# Mutating a minibinder against single-stranded DNA-binding protein

The target is single-stranded DNA-binding protein.

Target sequence: MNPQIIITGRIGQDPVALPNGGARLRVVTNDQVKNEETGKWEDKQTSWFTVKAWRKQAEQALAVLKKGQEVTIVGKIYEEHWVDKNTGQERSGYDIIAQSIAVGIYTLDKEQSEAPKAFIRVDEVPF

Starting binder: GEEVEFIKEYEDGNKSVAFFYDFEYGRYFIVIFDDDDNDFDVLPLYNISIEEAIEIFNELVKEIQ

The two are predicted to dock like this:
């Protein structure tokens, strides 16, 4: 049995439909740490997760979620290894099979949400 | 480019088994649905031929019949 994970992040790209009633999300997280010398919170690391869902959950995600919205994902996590088709380099990463997707209520349906500020540009996604 | 290819599905009542190929990861996977629990599970199939993957799919189909 693969481990469960809970992540909170932002949708990095509008969700994409998969065949047979599926959906794929790209979720970005930013780890922040407090700088002990300045007292300020600083970005330490950005992580990207591929999240897949099917059936009703996928349908709702495609209808509701947009780039920039905050989400919390509960799901099963799988480590994947592959060859990047653009660079030919070996890659590893994580694929999450969603069990639950929750949306930050204050970001839902607020016009097209603004692009995430100053974190990662969409065209810099590692996929 | 197509990220995932749907190959086949079998349904019996509120349960189903669907068979796919993932072009990003270069391997097959199977999704098992149980609509009674609003649940699904994914079985990735690593280093497996199409013939072996079909055999696994057929075994899972038998389990929901």
């Amino acid at each position: 049995m693969n481990p469960q994970i809970i992540i909170t992040g932002r949708i990095g790209q509008d969700p994409v439909a998969l065949p047979n009633g599926g959906a794929r999300l790209r979720v970005v997280t930013n780890d922040q740490v407090k700088n002990e010398e300045t007292g300020k919170w600083e970005d330490k690391q950005t992580s990207w997760f591929t999240v897949k869902a099917w059936r009703k959950q996928a349908e709702q995600a495609l209808a509701v979620l947009k780039k920039g919205q905050e989400v919390t994902i509960v799901g099963k996590i799988y480590e994947e290894h592959w060859v990047d088709k653009n660079t030919g380099q070996e890659r590893s990463g994580y694929d999450i099979i969603a069990q639950s997707i929750a949306v930050g209520i204050y970001t839902l349906d607020k016009e097209q949400s603004e692009a995430p500020k100053a974190f990662i540009r969409v065209d810099e996604v590692p996929f | 480019g197509e990220e995932v290819e749907f190959i086949k599905e079998y349904e019996d009542g509120n349960k189903s088994v669907a068979f796919f190929y993932d072009f990003e990861y270069g391997r097959y996977f199977i999704v098992i649905f149980d609509d009674d629990d609003n649940d699904f599970d994914v079985l990735p199939l690593y280093n497996i031929s199409i013939e072996e993957a079909i055999e696994i799919f057929n075994e899972l189909v038998k389990e929901i019949q």

Every structure here is a prediction, and all binding outcomes are inferred from those structures rather than measured.

## 1. V42L

With V42L in place, the binder is predicted to match the starting design, which stays the best so far. V42, on the binder's fourth strand, packs against target I97 and makes a backbone hydrogen bond to target Y78. Leucine keeps both and also packs on Y78, but binder F40 loses touch with I97, perhaps cancelling the gain.

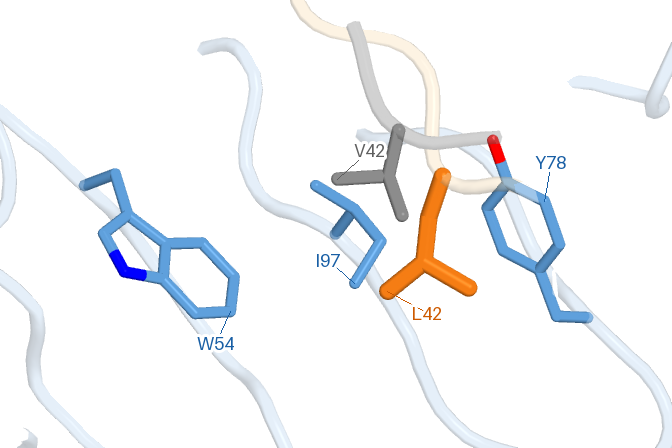
V42L beside target W54, Y78 and I97, with the old side chain gray, the new one orange and target residues blue. Each close-up shows one of several predicted models, with close polar atoms joined by dashes; only those that persist from model to model count as bonds in the text.

## 2. E3M, V4I, F6Y, E9R

The short version for these mutations: likely much worse binding. Originally, binder E3 and E9 form salt bridges with target R24 and R55, while V4 and F6, on the first strand, cover target L18, P19 and N20. The variant has no reliable placement on the target. Losing the acids and putting arginine near R55 could explain that, though no mutation is isolated.

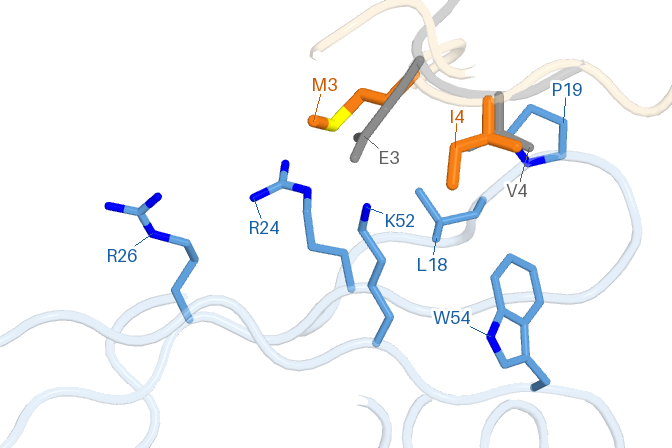
V4I and E3M with target L18, P19, R24, R26, K52 and W54.

## 3. E3R, F6E, E24L, Y25F

This set leaves the predicted hold on the target far looser, with no dependable binding mode. E3R puts a positive charge by target R24, and F6E replaces the ring on target P19 with an acid. In a binder loop, E24L removes the partner of target R26, and Y25F drops a hydroxyl near target E80, W82 and D95. Any of these could contribute.

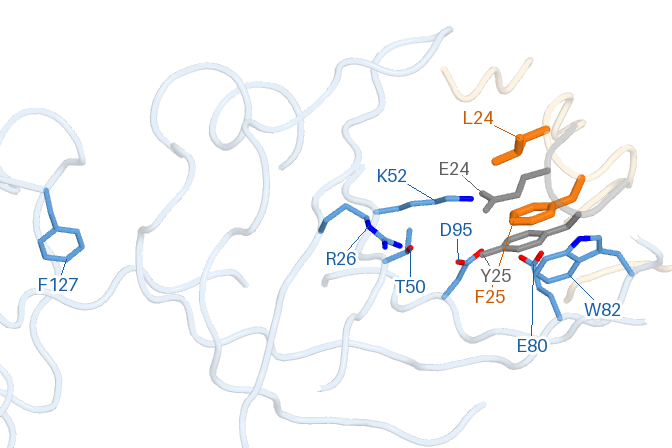
Y25F and E24L with target R26, T50, K52, E80, W82, D95 and F127.

## 4. F33M, I48V

With this pair in place, the binder is predicted to outbind the start by a wide margin, and both mutations carry forward. On the third strand, M33 packs against target W54 and R55 just as phenylalanine did. Loop position 48 makes no lasting target contact either way.

Nearby, binder E11 gains a salt bridge to R55, F40 packs against it, and D41 hydrogen-bonds to the backbone of target N2. Binder D22 loses its bridge to target K52, and E3 its packing on R24. Flexible methionine may let the sheet settle better, but the credit belongs to the pair.

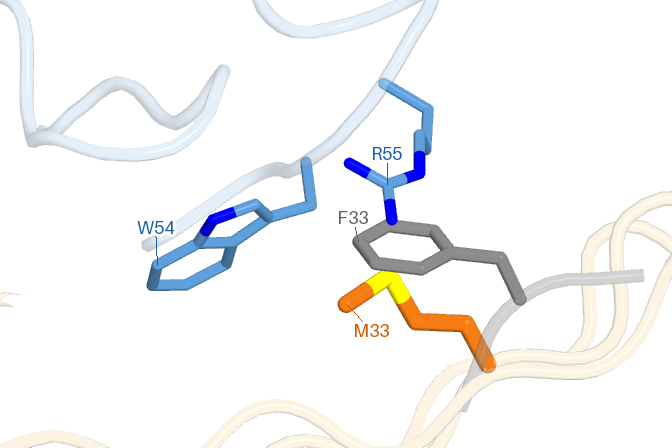
F33M with target W54 and R55.

## 5. E3F, E5Q, R27I, D37S

The short version here: binding is likely far weaker than for the best design so far, and the complex cannot be modelled with confidence. Binder E5 and D37 only graze the target. The likelier culprits are E3F and R27I, which replace salt-bridge partners of target R24 and E80 with hydrophobic side chains.

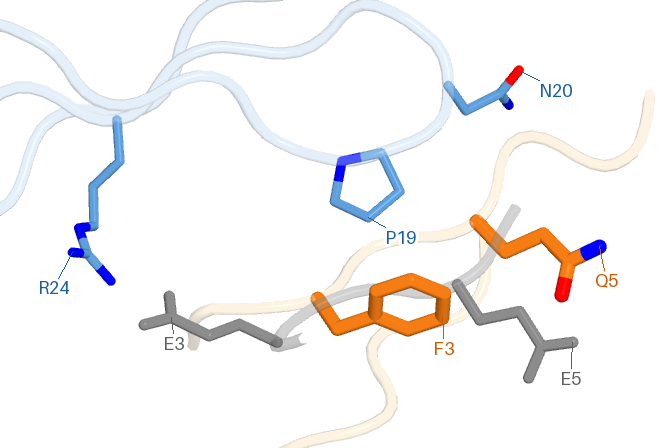
E3F and E5Q with target P19, N20 and R24.

## 6. F20M, E24D, P44A, Y46G

These mutations loosen the predicted grip severely, leaving no trustworthy pose. Binder F20 had packed on target N20 and W54, P44 on Y78, and Y46 on E80 and H81, with hydrogen bonds to both. E24D also shortens the acid reaching target R26. Removing so many rings at once probably costs too much contact surface.

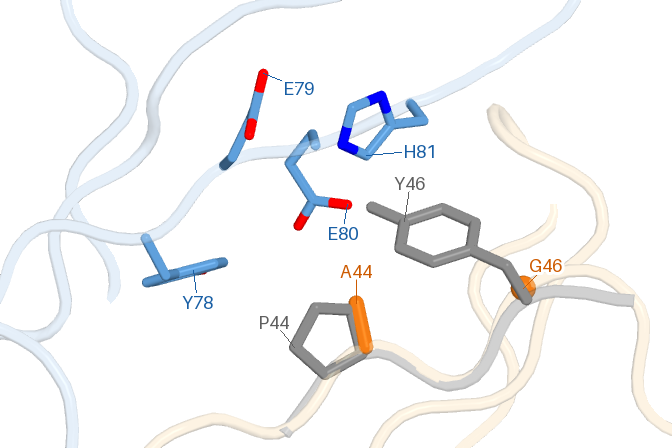
Y46G and P44A laid onto the earlier design's pose, with target Y78, E79, E80 and H81.

## 7. D39R

With D39R alone, the binder is predicted to fall far below the best design so far. D39, on the fourth strand, forms a salt bridge with target K76, and with arginine there no convincing complex emerges. The reversal presumably turns attraction into repulsion, which argues for an acid here.

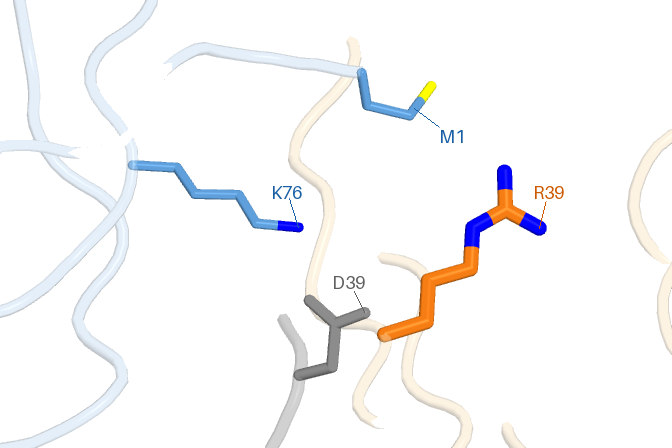
D39R laid onto the earlier design's pose, with target M1 and K76.

## 8. V42S

For V42S, the short version is likely no change, and valine stays. Serine keeps the contacts with target Y78 and I97 and the backbone hydrogen bond, which by now goes to target N2. Binder D22 regains target K52, and N38 engages target Q99. These gains may offset the smaller hydrophobic surface, and a backbone bond needs no particular side chain.

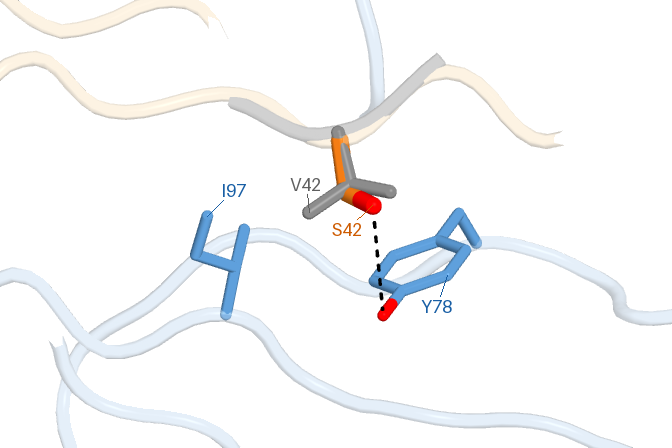
V42S with target Y78 and I97.

## 9. F40Y

F40Y tightens the predicted hold and carries forward. Phenylalanine on the fourth strand packs against target R55 and I97, whereas tyrosine keeps only I97. A hydroxyl might suit this partly polar spot, but no new hydrogen bond appears, so the contacts don't explain the gain.

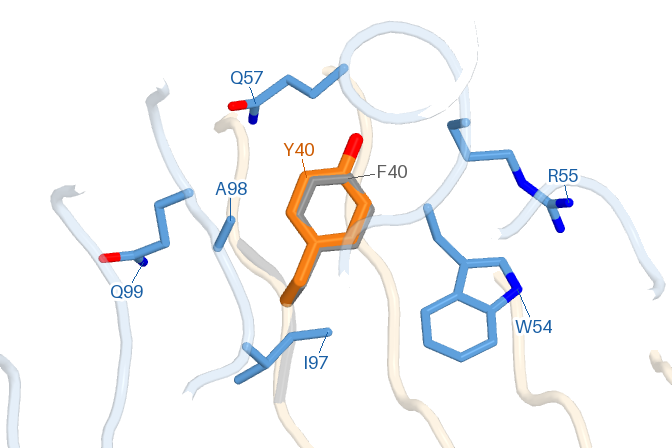
F40Y with target W54, R55, Q57, I97, A98 and Q99.

## 10. E3D, F6L, E9M, E24R

With these in place, the binder is expected to do far worse than the best design so far, and its placement becomes uncertain. E9M removes a hydrogen bond to target N20 and a salt bridge to R55, while F6L takes the ring off target P19. Binder E3 and E24 contribute little contact at this stage, but E24R brings a like charge toward target R26. The blame can't be divided.

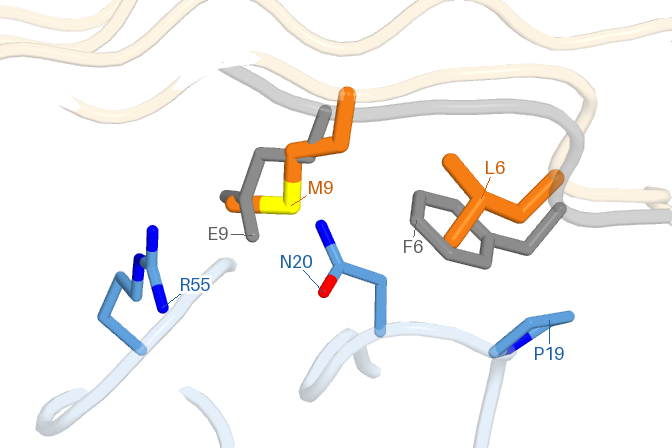
F6L and E9M with target P19, N20 and R55.

## 11. V4F, R27H

The short version for this pair: likely no change, so neither is kept. Binder F4 extends valine's packing on target L18 and P19 to K52 and W54, but its neighbour F6 comes off P19. H27 trades arginine's salt bridge with target E80 for a hydrogen bond. The contacts seem to be redistributed more than improved.

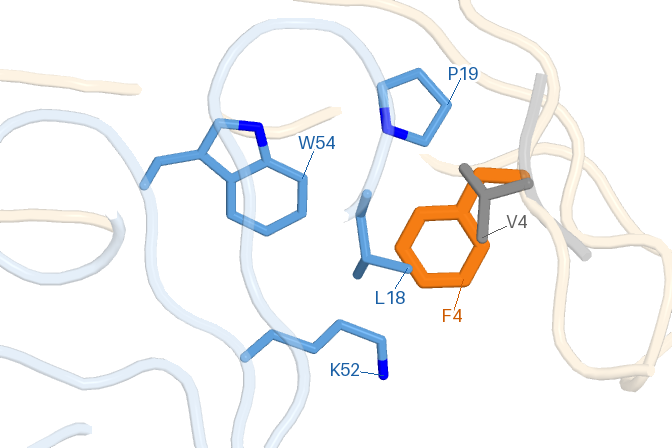
V4F with target L18, P19, K52 and W54.

## 12. V31M

V31M leaves the modelled hold far looser. V31, on the third strand, sits against target W54, and methionine keeps that contact while reaching I97. Binder D37 and N38 gain hydrogen bonds to target Q99, but the first strand suffers: V4 leaves target L18, F6 leaves P19, and E9 loses its bond to N20. The longer side chain may act as a wedge, lifting that edge of the sheet.

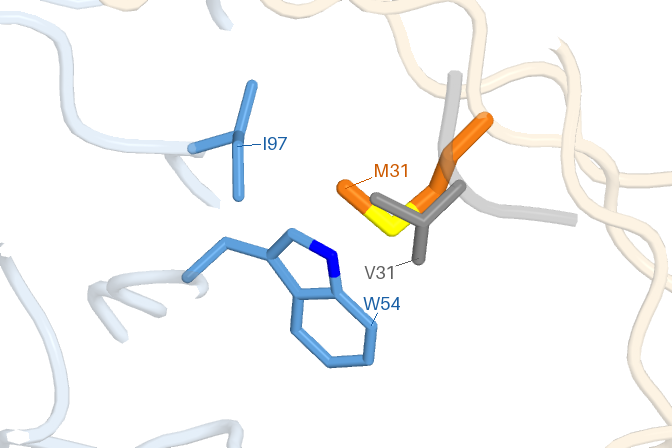
V31M with target W54 and I97.

## 13. V42L

With V42L in this newer background, the binder is predicted to outbind the best design so far, and leucine is kept. Like valine, it packs on target Y78 and I97 and bonds through its backbone to N2. Elsewhere, binder D22 and E24 gain salt bridges to target K52 and R26, and D39 hydrogen-bonds to Q99. The same mutation was neutral in variant 1, so its benefit probably depends on the changes adopted since.

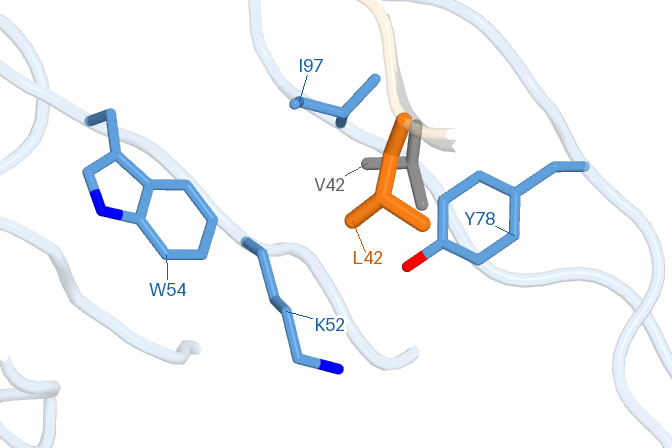
V42L with target K52, W54, Y78 and I97.

## 14. E3L, N14D, R27N, V48I

The short version for this set: likely better binding, and all of it carries forward. Binder L3 swaps a salt bridge with target R24 for packing on V16, L18 and R24, a hydrophobic patch that plausibly suits leucine. Binder E24 picks up R24, and D35 pairs with target R55.

N27 gives up the bridge to target E80 and hydrogen-bonds to the backbone of H81, while binder Y46 loses its bonds to both. Positions 14 and 48 make no steady target contact. No mutation is isolated, but the original salt bridges at 3 and 27 look replaceable.

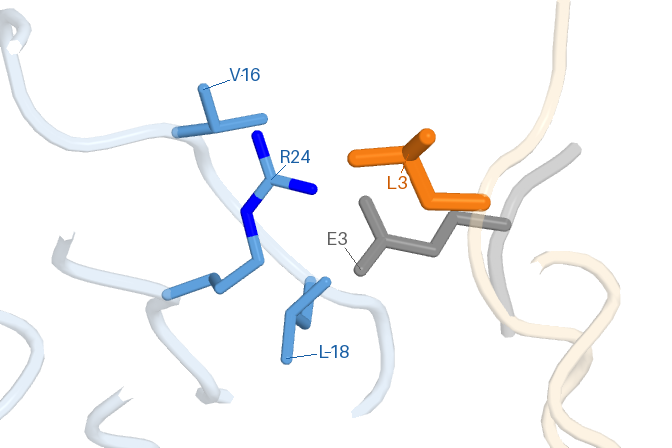
E3L with target V16, L18 and R24.

## 15. E5W, N38A, L42Q, Y46W

These mutations leave the predicted hold much looser. Binder positions 5 and 38 hardly engage the target before or after. Q42 keeps leucine's contacts and adds a hydrogen bond to target Y78. W46 keeps target H81 but loses W82, and binder M33 comes off target W54. The lost tryptophan packing may matter, and since serine was tolerated at 42, polarity there is not a sufficient explanation.

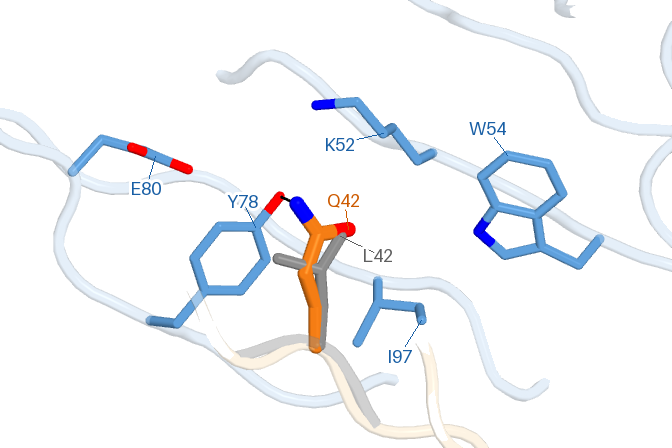
L42Q with target K52, W54, Y78, E80 and I97.

## 16. Y40F

With Y40F in place, the binder is predicted to match the best design so far, so tyrosine stays. Either ring now packs on target R55 and I97, and binder N38 gains a hydrogen bond to the backbone of target Q99. The hydroxyl that helped in variant 9 seems dispensable in this background.

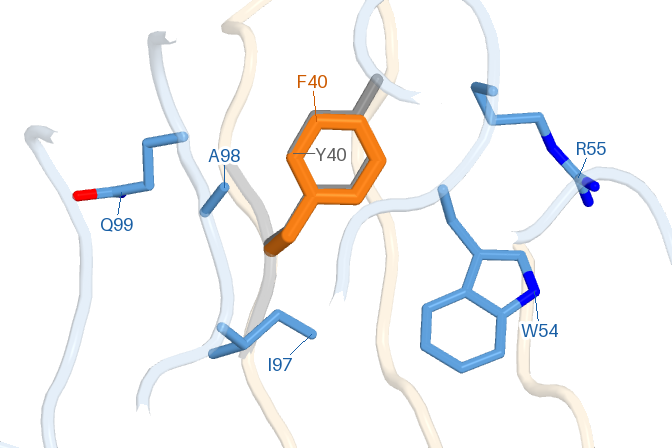
Y40F with target W54, R55, I97, A98 and Q99.

## What the predictions favor

The best design overall is variant 14, predicted to bind far better than the start. It carries E3L, N14D, R27N, F33M, F40Y and V42L, with position 48 back to isoleucine.

Final binder: GELVEFIKEYEDGDKSVAFFYDFEYGNYFIVIMDDDDNDYDLLPLYNISIEEAIEIFNELVKEIQ

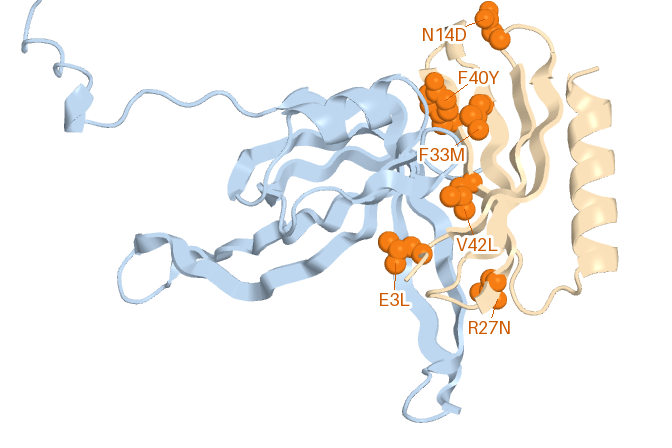
The whole final complex, with the target pale blue, the binder pale orange and side chains that differ from the start as orange spheres.

The predictions favor a hydrophobic sheet face over target W54, made of binder F20, F29, a compact V31 and M33. Target I97 and Y78 take an aromatic ring at binder 40, leucine at 42 (a fairly tolerant position) and P44. At one edge, binder L3, V4 and F6 cover target V16, L18 and P19. At the other, binder Y25 and Y46 meet target W82, with polar N27 bonding to H81.

Around this packing, the models favor acids facing the target's positive charges: binder E9, E11 and D35 at R55, D22 at K52, E24 at R24 and R26, and D39 and D41 at K76.

The clearest things to avoid are arginine at binder 39 and methionine's extra length at 31. Replacing binder F6, E9, E24 or Y46 also looks risky, though those changes only ever came in groups.